Interviewer: How does a binder grip a surface where acids, arginines and greasy side chains lie close together, beside an exposed stretch of strand? That is the problem at this site on the beta subunit of an aromatic-ring-hydroxylating dioxygenase from Immundisolibacter.

The target sequence is: MSPEQALTTGSALLYRQGRLLDERRWQEWLDLFTEDCEYWVPAWLSEQRQTEDPDTQVSLIYYDLRSRLADRVWRVQSGTSVASDPMPRTCHAITNIQVDEAGDDAIRLFAAFRVDYHWRAQSQAYFGHYQHTLRRDGADWRITRQKISVLNDYIPTLLDFYLV

The starting binder, a 120-residue nanobody, is: QVKLQQSGGGLVQPGGSLRLSCAASESISDDDDMGWYRQAPGNQRELVATIFGGDGTYYADSVKGRFTISRDNAKNTVYLQMNNLEPGDTAVYYCNLFYYLSSGAQRKYWGQGTQVTVSS

Structure prediction before any mutation:
Amino acid sequence: MSPEQALTTGSALLYRQGRLLDERRWQEWLDLFTEDCEYWVPAWLSEQRQTEDPDTQVSLIYYDLRSRLADRVWRVQSGTSVASDPMPRTCHAITNIQVDEAGDDAIRLFAAFRVDYHWRAQSQAYFGHYQHTLRRDGADWRITRQKISVLNDYIPTLLDFYLV
Amino acid sequence: QVKLQQSGGGLVQPGGSLRLSCAASESISDDDDMGWYRQAPGNQRELVATIFGGDGTYYADSVKGRFTISRDNAKNTVYLQMNNLEPGDTAVYYCNLFYYLSSGAQRKYWGQGTQVTVSS
Repeated sequence: MSPEQALTTGSALLYRQGRLLDERRWQEWLDLFTEDCEYWVPAWLSEQRQTEDPDTQVSLIYYDLRSRLADRVWRVQSGTSVASDPMPRTCHAITNIQVDEAGDDAIRLFAAFRVDYHWRAQSQAYFGHYQHTLRRDGADWRITRQKISVLNDYIPTLLDFYLV
Repeated sequence: QVKLQQSGGGLVQPGGSLRLSCAASESISDDDDMGWYRQAPGNQRELVATIFGGDGTYYADSVKGRFTISRDNAKNTVYLQMNNLEPGDTAVYYCNLFYYLSSGAQRKYWGQGTQVTVSS
């Protein structure tokens, strides 16, 4: 697959991901992932260094299975989370999409993101970078790894999948 | 900070059964996930089963129908019932906890490992 084809495929998927989250289309969002996916928001261990090993160091979010994401979605839908009651209104802006690697069965992407959200009469944002690994699944491409570096990580108790 | 203490395991013939246990040193909430991974010599560690705080479960395809995960939150303990064991199930089994810290962040904890050997 050419870098140009990889960029087209990757951009479409990332933009769809952002839209699905903003529209609260949770099942369609989950369907973007492989079953064995890794979804990771590392913590900042210092001003310059993030979590390097999610097995031994703290993460803001870490899931190594799509079913863990699905369990989190179920909890949000059930209304048992204070941060999702009411649900924030969100706007995912995804930009600066670049192909780091393009192969026949895998694509690696970099992107910048900013999620503005409005919750309980206040507006705030999270911003940072994505690193995606996409894996071919027949005619489709699915997310097998998403690493999300949140550059303004000051409120981890409000952070959840729909704000990044 | 959280310690996971594993028990069970050992040597068993094909078709046999074993039950693994893993107790956590701290209280486990409904938000925490507990599970089992395994690693055979020369292979990467693989997820075997996990039980979510929301009462859902996951099983690897290789163990579906033979293994059952359960937990007792009052005892802070997860169990893996392994039935109809095969030589391919031979591995070191590691208990795992995805634990929510008071800050809302996550940390993973690992048990010491328990050898399971299935041989004729």

Designer: It has to pair buried charges and cover nonpolar patches at once. All structures and binding outcomes here come from computation, not measurement. Numbering runs sequentially along each chain, without an antibody scheme, and each trial is compared with the parent sequence, the best design so far.

Interviewer: The first trial is D31→V in CDR1, where the aspartate forms a salt bridge with the target's R75. What happens?

Designer: Predicted affinity falls sharply, and no reliable binding arrangement emerges. Valine cannot pair with arginine, so the missing charge is a likely cause. D31 stays.

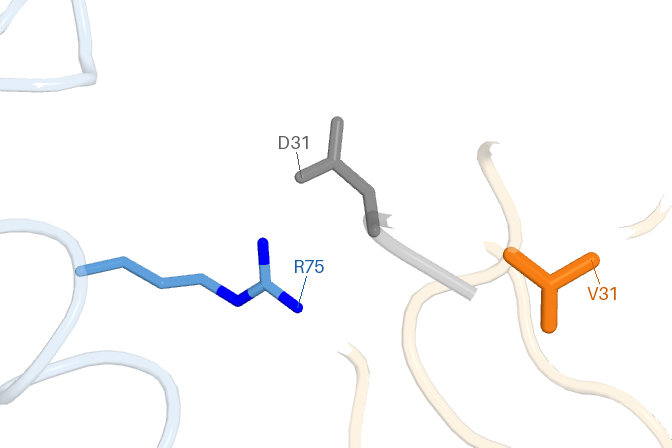
D31→V is overlaid on the earlier design's pose near target R75, with the old side chain gray, the new one orange and target residues blue. Throughout, dashed lines are the polar contacts of just the one model drawn; the text counts only contacts that most of the models share.

Interviewer: What about G54→N in CDR2? The glycine only grazes the target's D71, W74 and R75.

Designer: It is disfavored by the calculation and dropped. Asparagine retains just a faint contact with D71, so its amide may fit poorly this close to the helix.

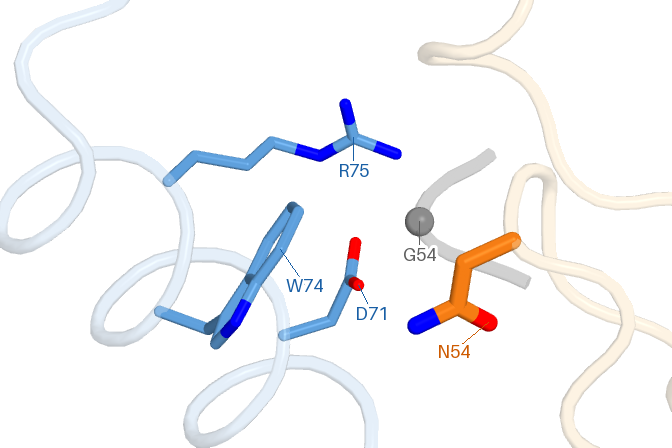
G54→N is shown with target D71, W74 and R75.

Interviewer: T50→S changes a CDR2 threonine that lies against the target's R68 and hydrogen-bonds to it. How does that fare?

Designer: It underperforms badly in silico, with no dependable placement on the target, so T50 remains. Serine keeps the hydroxyl, which suggests that threonine's methyl group supplies packing or orients the hydrogen bond.

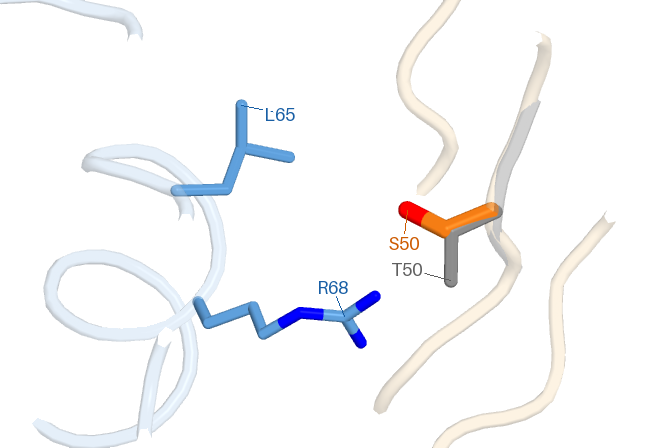
T50→S is overlaid on the earlier design's pose beside target L65 and R68.

Interviewer: And F52→V? This CDR2 ring rests on the target's S67, R68 and D71.

Designer: Predicted affinity decreases greatly, and the replacement is discarded. The modelled complex is uncertain, but short, branched valine probably cannot reach across that helical surface.

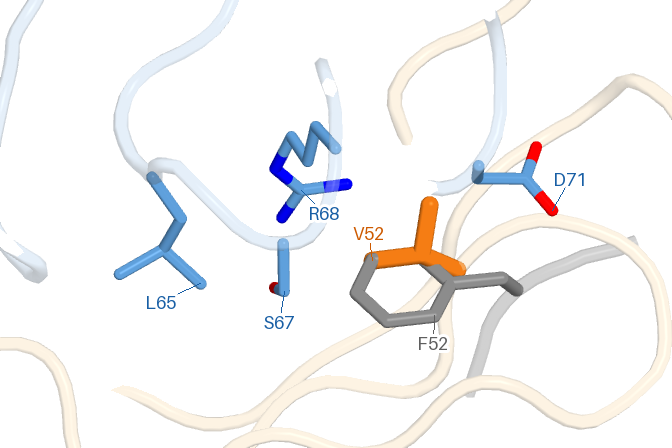
F52→V is shown with target L65, S67, R68 and D71.

Interviewer: In CDR3, R107 hydrogen-bonds to the backbone of target T56 and leans on target V58. What does R107→P do?

Designer: It is strongly disfavored by the calculation and yields no trustworthy complex. Proline removes the long side chain and constrains the backbone, and either could unsettle the loop. R107 is retained.

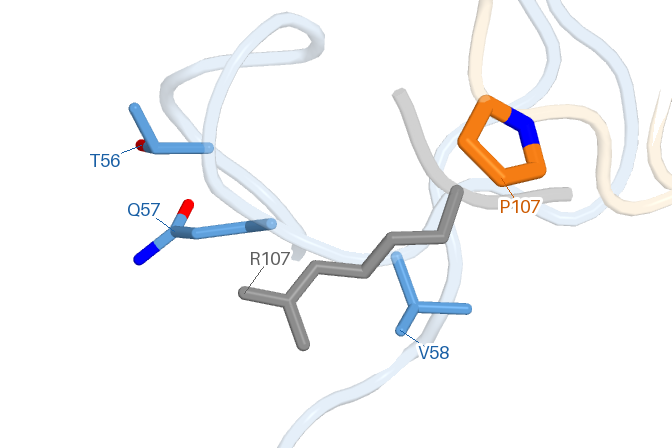
R107→P is shown with target T56, Q57 and V58.

Interviewer: D33→W replaces a CDR1 aspartate that pairs with the target's R68 but also sits near the negative charge of its D71. What is the result?

Designer: Predicted affinity falls steeply, so D33 stays. Tryptophan does lie against target S67, R68 and D71, but that contact apparently cannot make up for the lost charge or the added bulk.

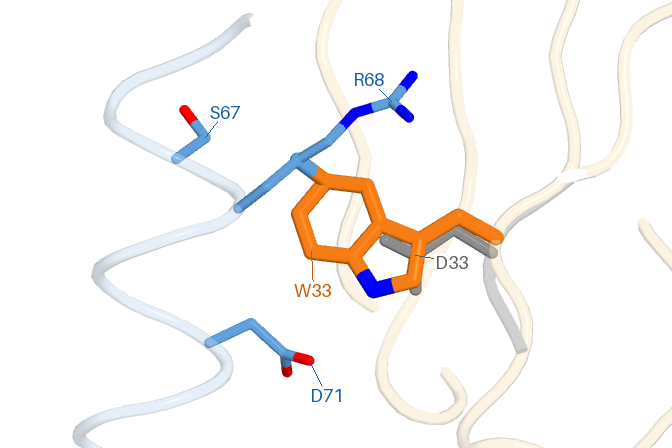
D33→W is shown with target S67, R68 and D71.

Interviewer: F52→M returns to the phenylalanine covering target S67, R68 and D71. How does methionine compare?

Designer: It outperforms phenylalanine in silico and enters the parent sequence. It touches the same residues, while the binder's Y58 gains contact with target E35. Given the valine result, reach and flexibility seem to matter more here than aromaticity.

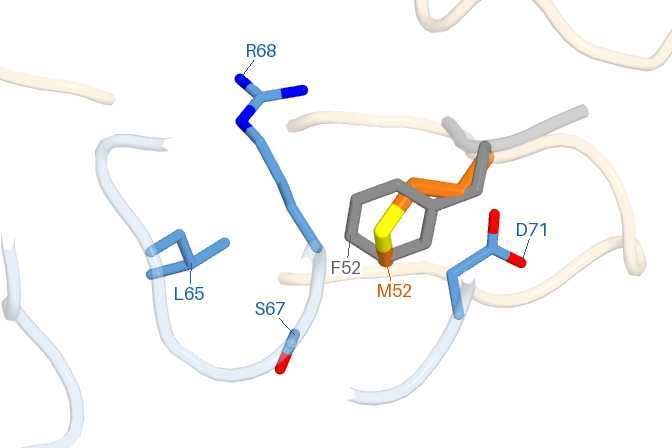
F52→M is shown with target L65, S67, R68 and D71.

Interviewer: Next is D31→S/Y58→E/F98→Q. D31 holds target R75 by a salt bridge and a backbone hydrogen bond, Y58 in CDR2 contacts target E35 and L65, and F98 in CDR3 contacts target Y62 and R68.

Designer: Predicted affinity decreases sharply, no credible complex appears, and none is kept. The set removes a salt bridge and two rings and may put an acid beside E35, but the blame cannot be divided.

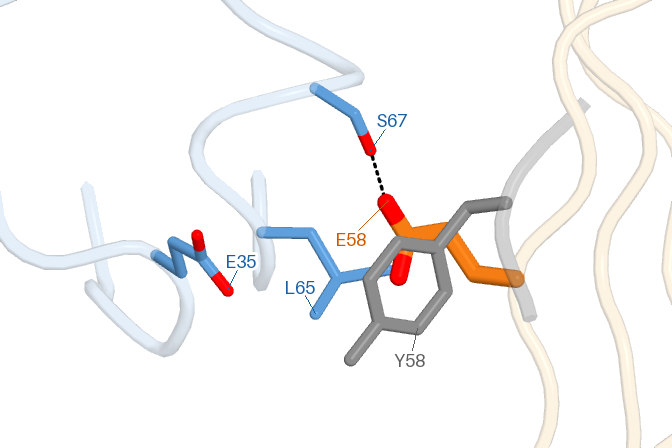
Y58→E is shown with target E35, L65 and S67.

Interviewer: What of G54→S? In the present parent sequence, the glycine backbone hydrogen-bonds to target D71.

Designer: Predicted affinity rises, and serine is carried forward. It keeps that backbone bond, adds a side-chain hydrogen bond to D71 and nestles against target W74. A small hydroxyl appears to fit where asparagine's larger amide does not.

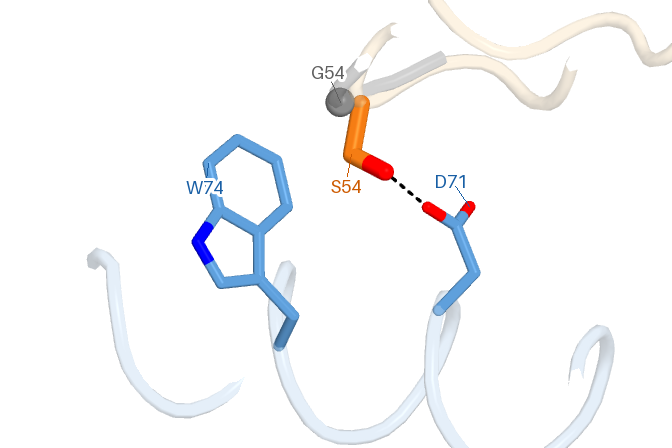
G54→S is shown with target D71 and W74.

Interviewer: Then comes T50→G/S54→D/Y58→F, all in CDR2. On the target, the threonine engages R68, the serine D71 and W74, and the tyrosine E35 and L65.

Designer: The combination is heavily disfavored by the calculation and set aside, with its binding geometry unresolved. Losing the threonine and placing an acid by D71 are both plausible causes, though this trial isolates no single replacement.

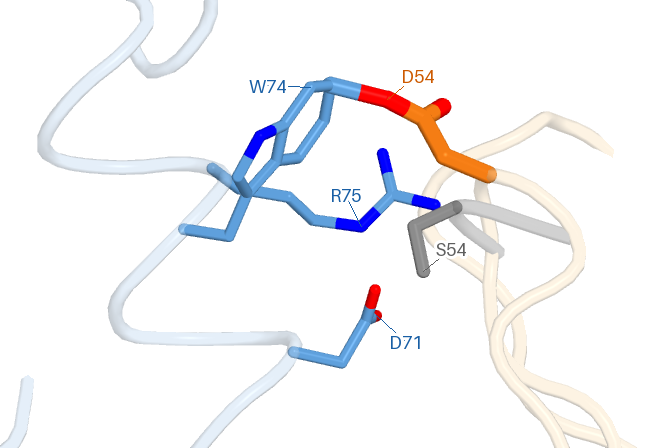
S54→D is shown with target D71, W74 and R75.

Interviewer: How about K108→R in CDR3? The lysine touches target P54, D55 and Y62, forming a salt bridge with D55.

Designer: Predicted affinity is essentially unchanged, so the parent sequence keeps lysine. Arginine bridges to both D55 and D64 of the target and still meets Y62, but leaves P54. The gain and loss may cancel.

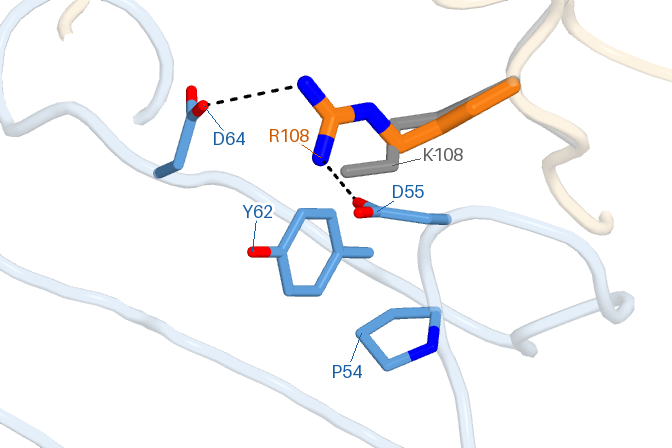
K108→R is shown with target P54, D55, Y62 and D64.

Interviewer: And F98→N, replacing the ring that sits against target Y62 and R68?

Designer: It underperforms in silico by a wide margin and is not adopted. Asparagine hardly reaches R68, the binder's Y37 loses its hydrogen bond to that arginine, and its W110 parts from target D55. In this sequence, removing the ring seems to loosen neighboring contacts.

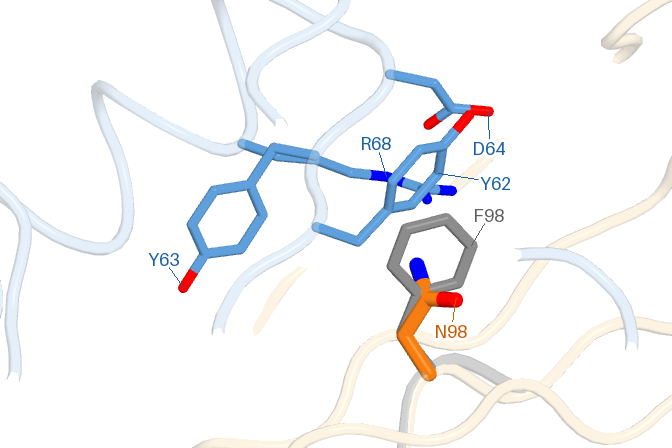
F98→N is shown with target Y62, Y63, D64 and R68.

Interviewer: Now take F98→N/Y100→M/K108→R, all in CDR3. F98 contacts target Y62 and R68, Y100 hydrogen-bonds to target Y63, and K108 meets target P54, D55 and Y62.

Designer: Predicted affinity increases, and all three join the parent sequence. N98 and M100 only brush target R68 and R72, respectively, and the binder's Q106 loses its packing against Y62. R108 touches Y62 and pairs with target D55 and D64, though it nears the positive R68. These contacts do not readily explain the gain. Since F98→N alone is costly and K108→R alone is neutral, the replacements may depend on one another, but Y100→M has no separate test.

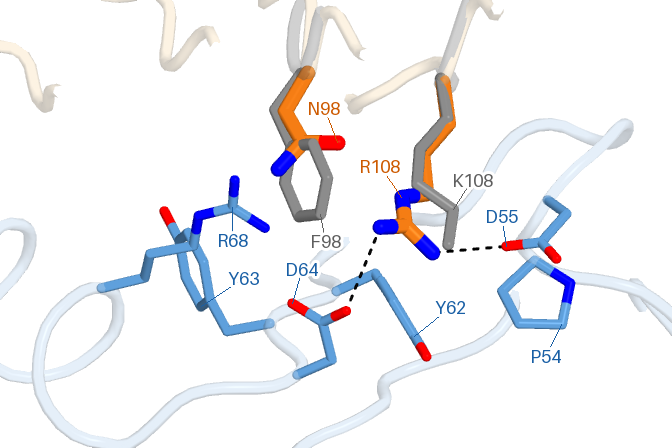
K108→R and F98→N are shown with target P54, D55, Y62, Y63, D64 and R68.

Interviewer: The binder's D33 now simply rests against target R68. What does D33→E bring?

Designer: Predicted affinity falls, so aspartate remains. Glutamate forms a salt bridge with R68 but approaches the like charge of target D64. Although N98 and R108 gain hydrogen bonds to target Y62, D30 loses its backbone bond to target R75, and M52 leaves target S67 and D71. The longer side chain may displace its neighbors from the helix.

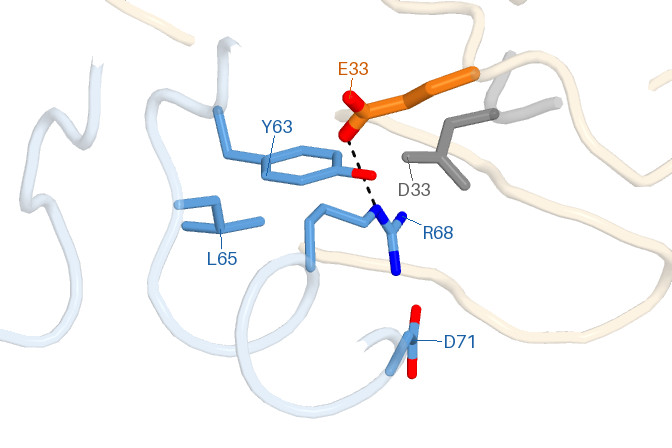
D33→E is shown with target Y63, L65, R68 and D71.

Interviewer: Y58→S changes the tyrosine lying over target E35 and L65. How does it do?

Designer: It is strongly disfavored by the calculation and rejected. Serine hydrogen-bonds to target S67, and M52 trades S67 for target Y63. Meanwhile T50's bond to target R68 and S54's backbone bond to target D71 disappear. A large ring here probably helps seat all of CDR2.

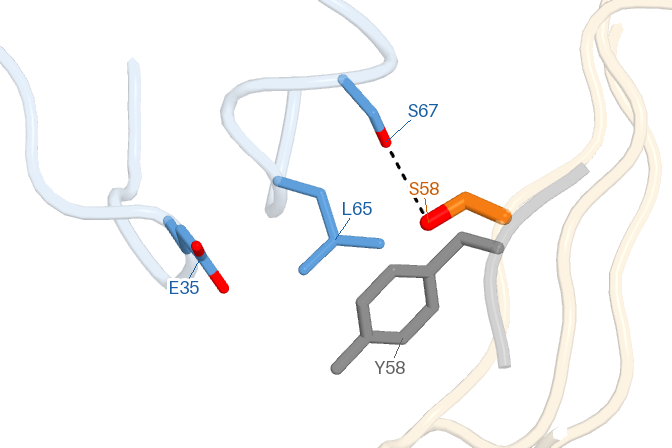
Y58→S is shown with target E35, L65 and S67.

Interviewer: What about Q106→E? Along the target strand, this CDR3 glutamine pairs backbone to backbone with S59, touches I61 and Y63, and hydrogen-bonds to the backbone of Y62.

Designer: Predicted affinity decreases, and glutamine stays. Glutamate keeps the S59 pairing and bonds to Y63, but gives up the packing and the Y62 bond, while Y37 loses its bond to target R68. Glutamine's amide can donate a hydrogen bond, which this strand may need and a carboxylate cannot supply.

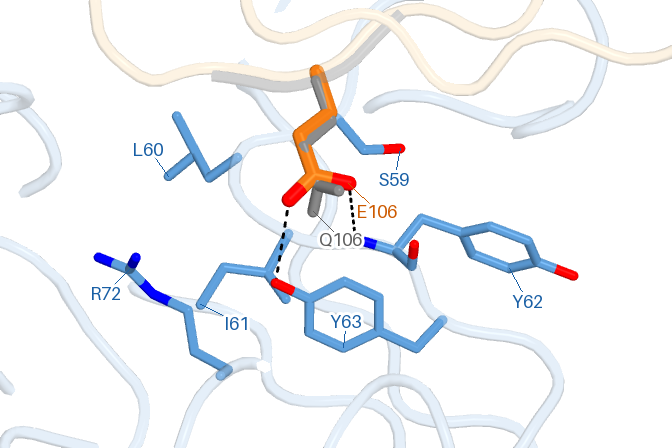
Q106→E is shown with target S59, L60, I61, Y62, Y63 and R72.

Interviewer: N96→T alters a residue at the base of CDR3 that has only marginal contact with target R68. What follows?

Designer: It underperforms in silico, so N96 is kept. Threonine makes no lasting target contact, and the binder's Y37, Y58 and R108 lose contacts with target R68, E35 and Y62, respectively. The effect looks indirect, perhaps from branching that shifts nearby side chains.

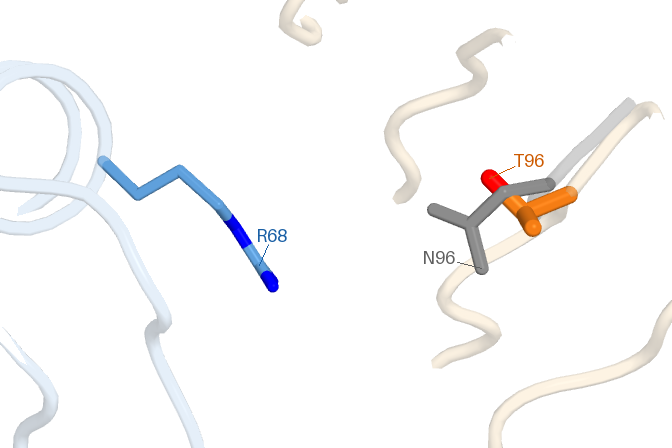
N96→T is shown with target R68.

Interviewer: And Y58→W, at the tyrosine that contacts target E35 and L65?

Designer: It is favored by the calculation and carried forward. Tryptophan keeps both contacts, extends to target S67 and hydrogen-bonds to E35, though the binder's L101 leaves target V58. The indole likely suits this mixed patch by offering a broad face and an NH donor.

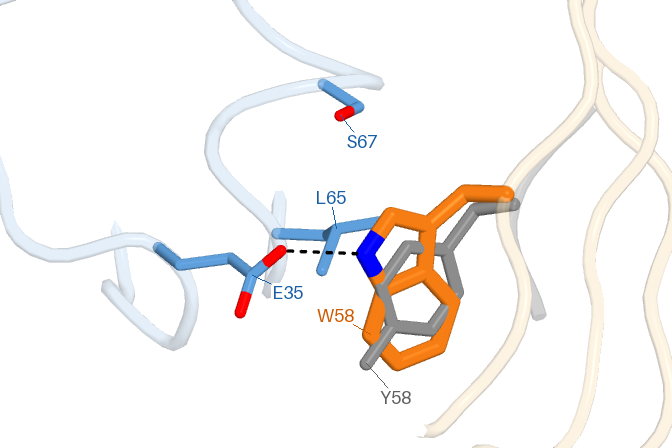
Y58→W is shown with target E35, L65 and S67.

Interviewer: Which design is best overall?

Designer: The one carrying F52→M/G54→S/Y58→W/F98→N/Y100→M/K108→R. It far outperforms the starting nanobody in silico, and its interface is predicted with confidence.

Its sequence is: QVKLQQSGGGLVQPGGSLRLSCAASESISDDDDMGWYRQAPGNQRELVATIMGSDGTWYADSVKGRFTISRDNAKNTVYLQMNNLEPGDTAVYYCNLNYMLSSGAQRRYWGQGTQVTVSS

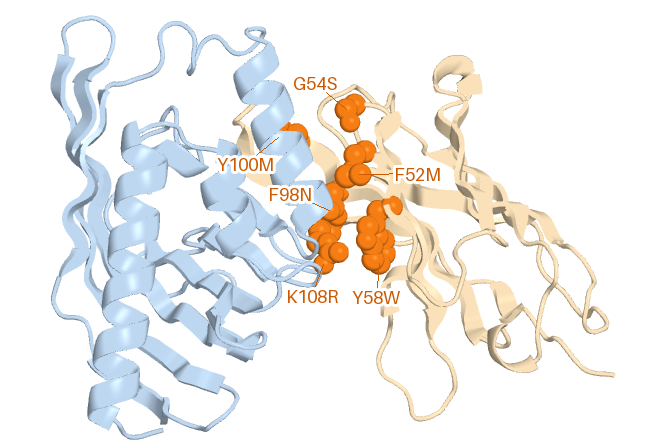
The whole final complex is shown with the target pale blue, the binder pale orange and side chains that differ from the start as orange spheres.

Interviewer: So what does this target want from a binder?

Designer: Along the target helix, the predictions favor an aspartate at binder position 31 for R75, with a compact aspartate at 33 and threonine at 50 beside R68. That arginine also takes hydrogen bonds from the binder's Y37 and N96. In CDR2 they favor a long, flexible nonpolar side chain at 52, a small hydroxyl at 54 for target D71, and a large aromatic donor at 58 over target E35 and L65.

In CDR3, they favor glutamine at 106 against the target strand and arginine over proline at 107. A positive charge at 108 joins the framework's R45 in pairing with target D55. Asparagine at 98 is favored only in company with M100 and R108.

They argue against shrinking binder residues 50, 52 or 58, enlarging 33, removing the charge at 31, or putting threonine at 96 or an acid at 106. On a surface this crowded with charges, a new salt bridge does not by itself raise predicted affinity, so each needs weighing against the contacts it disturbs.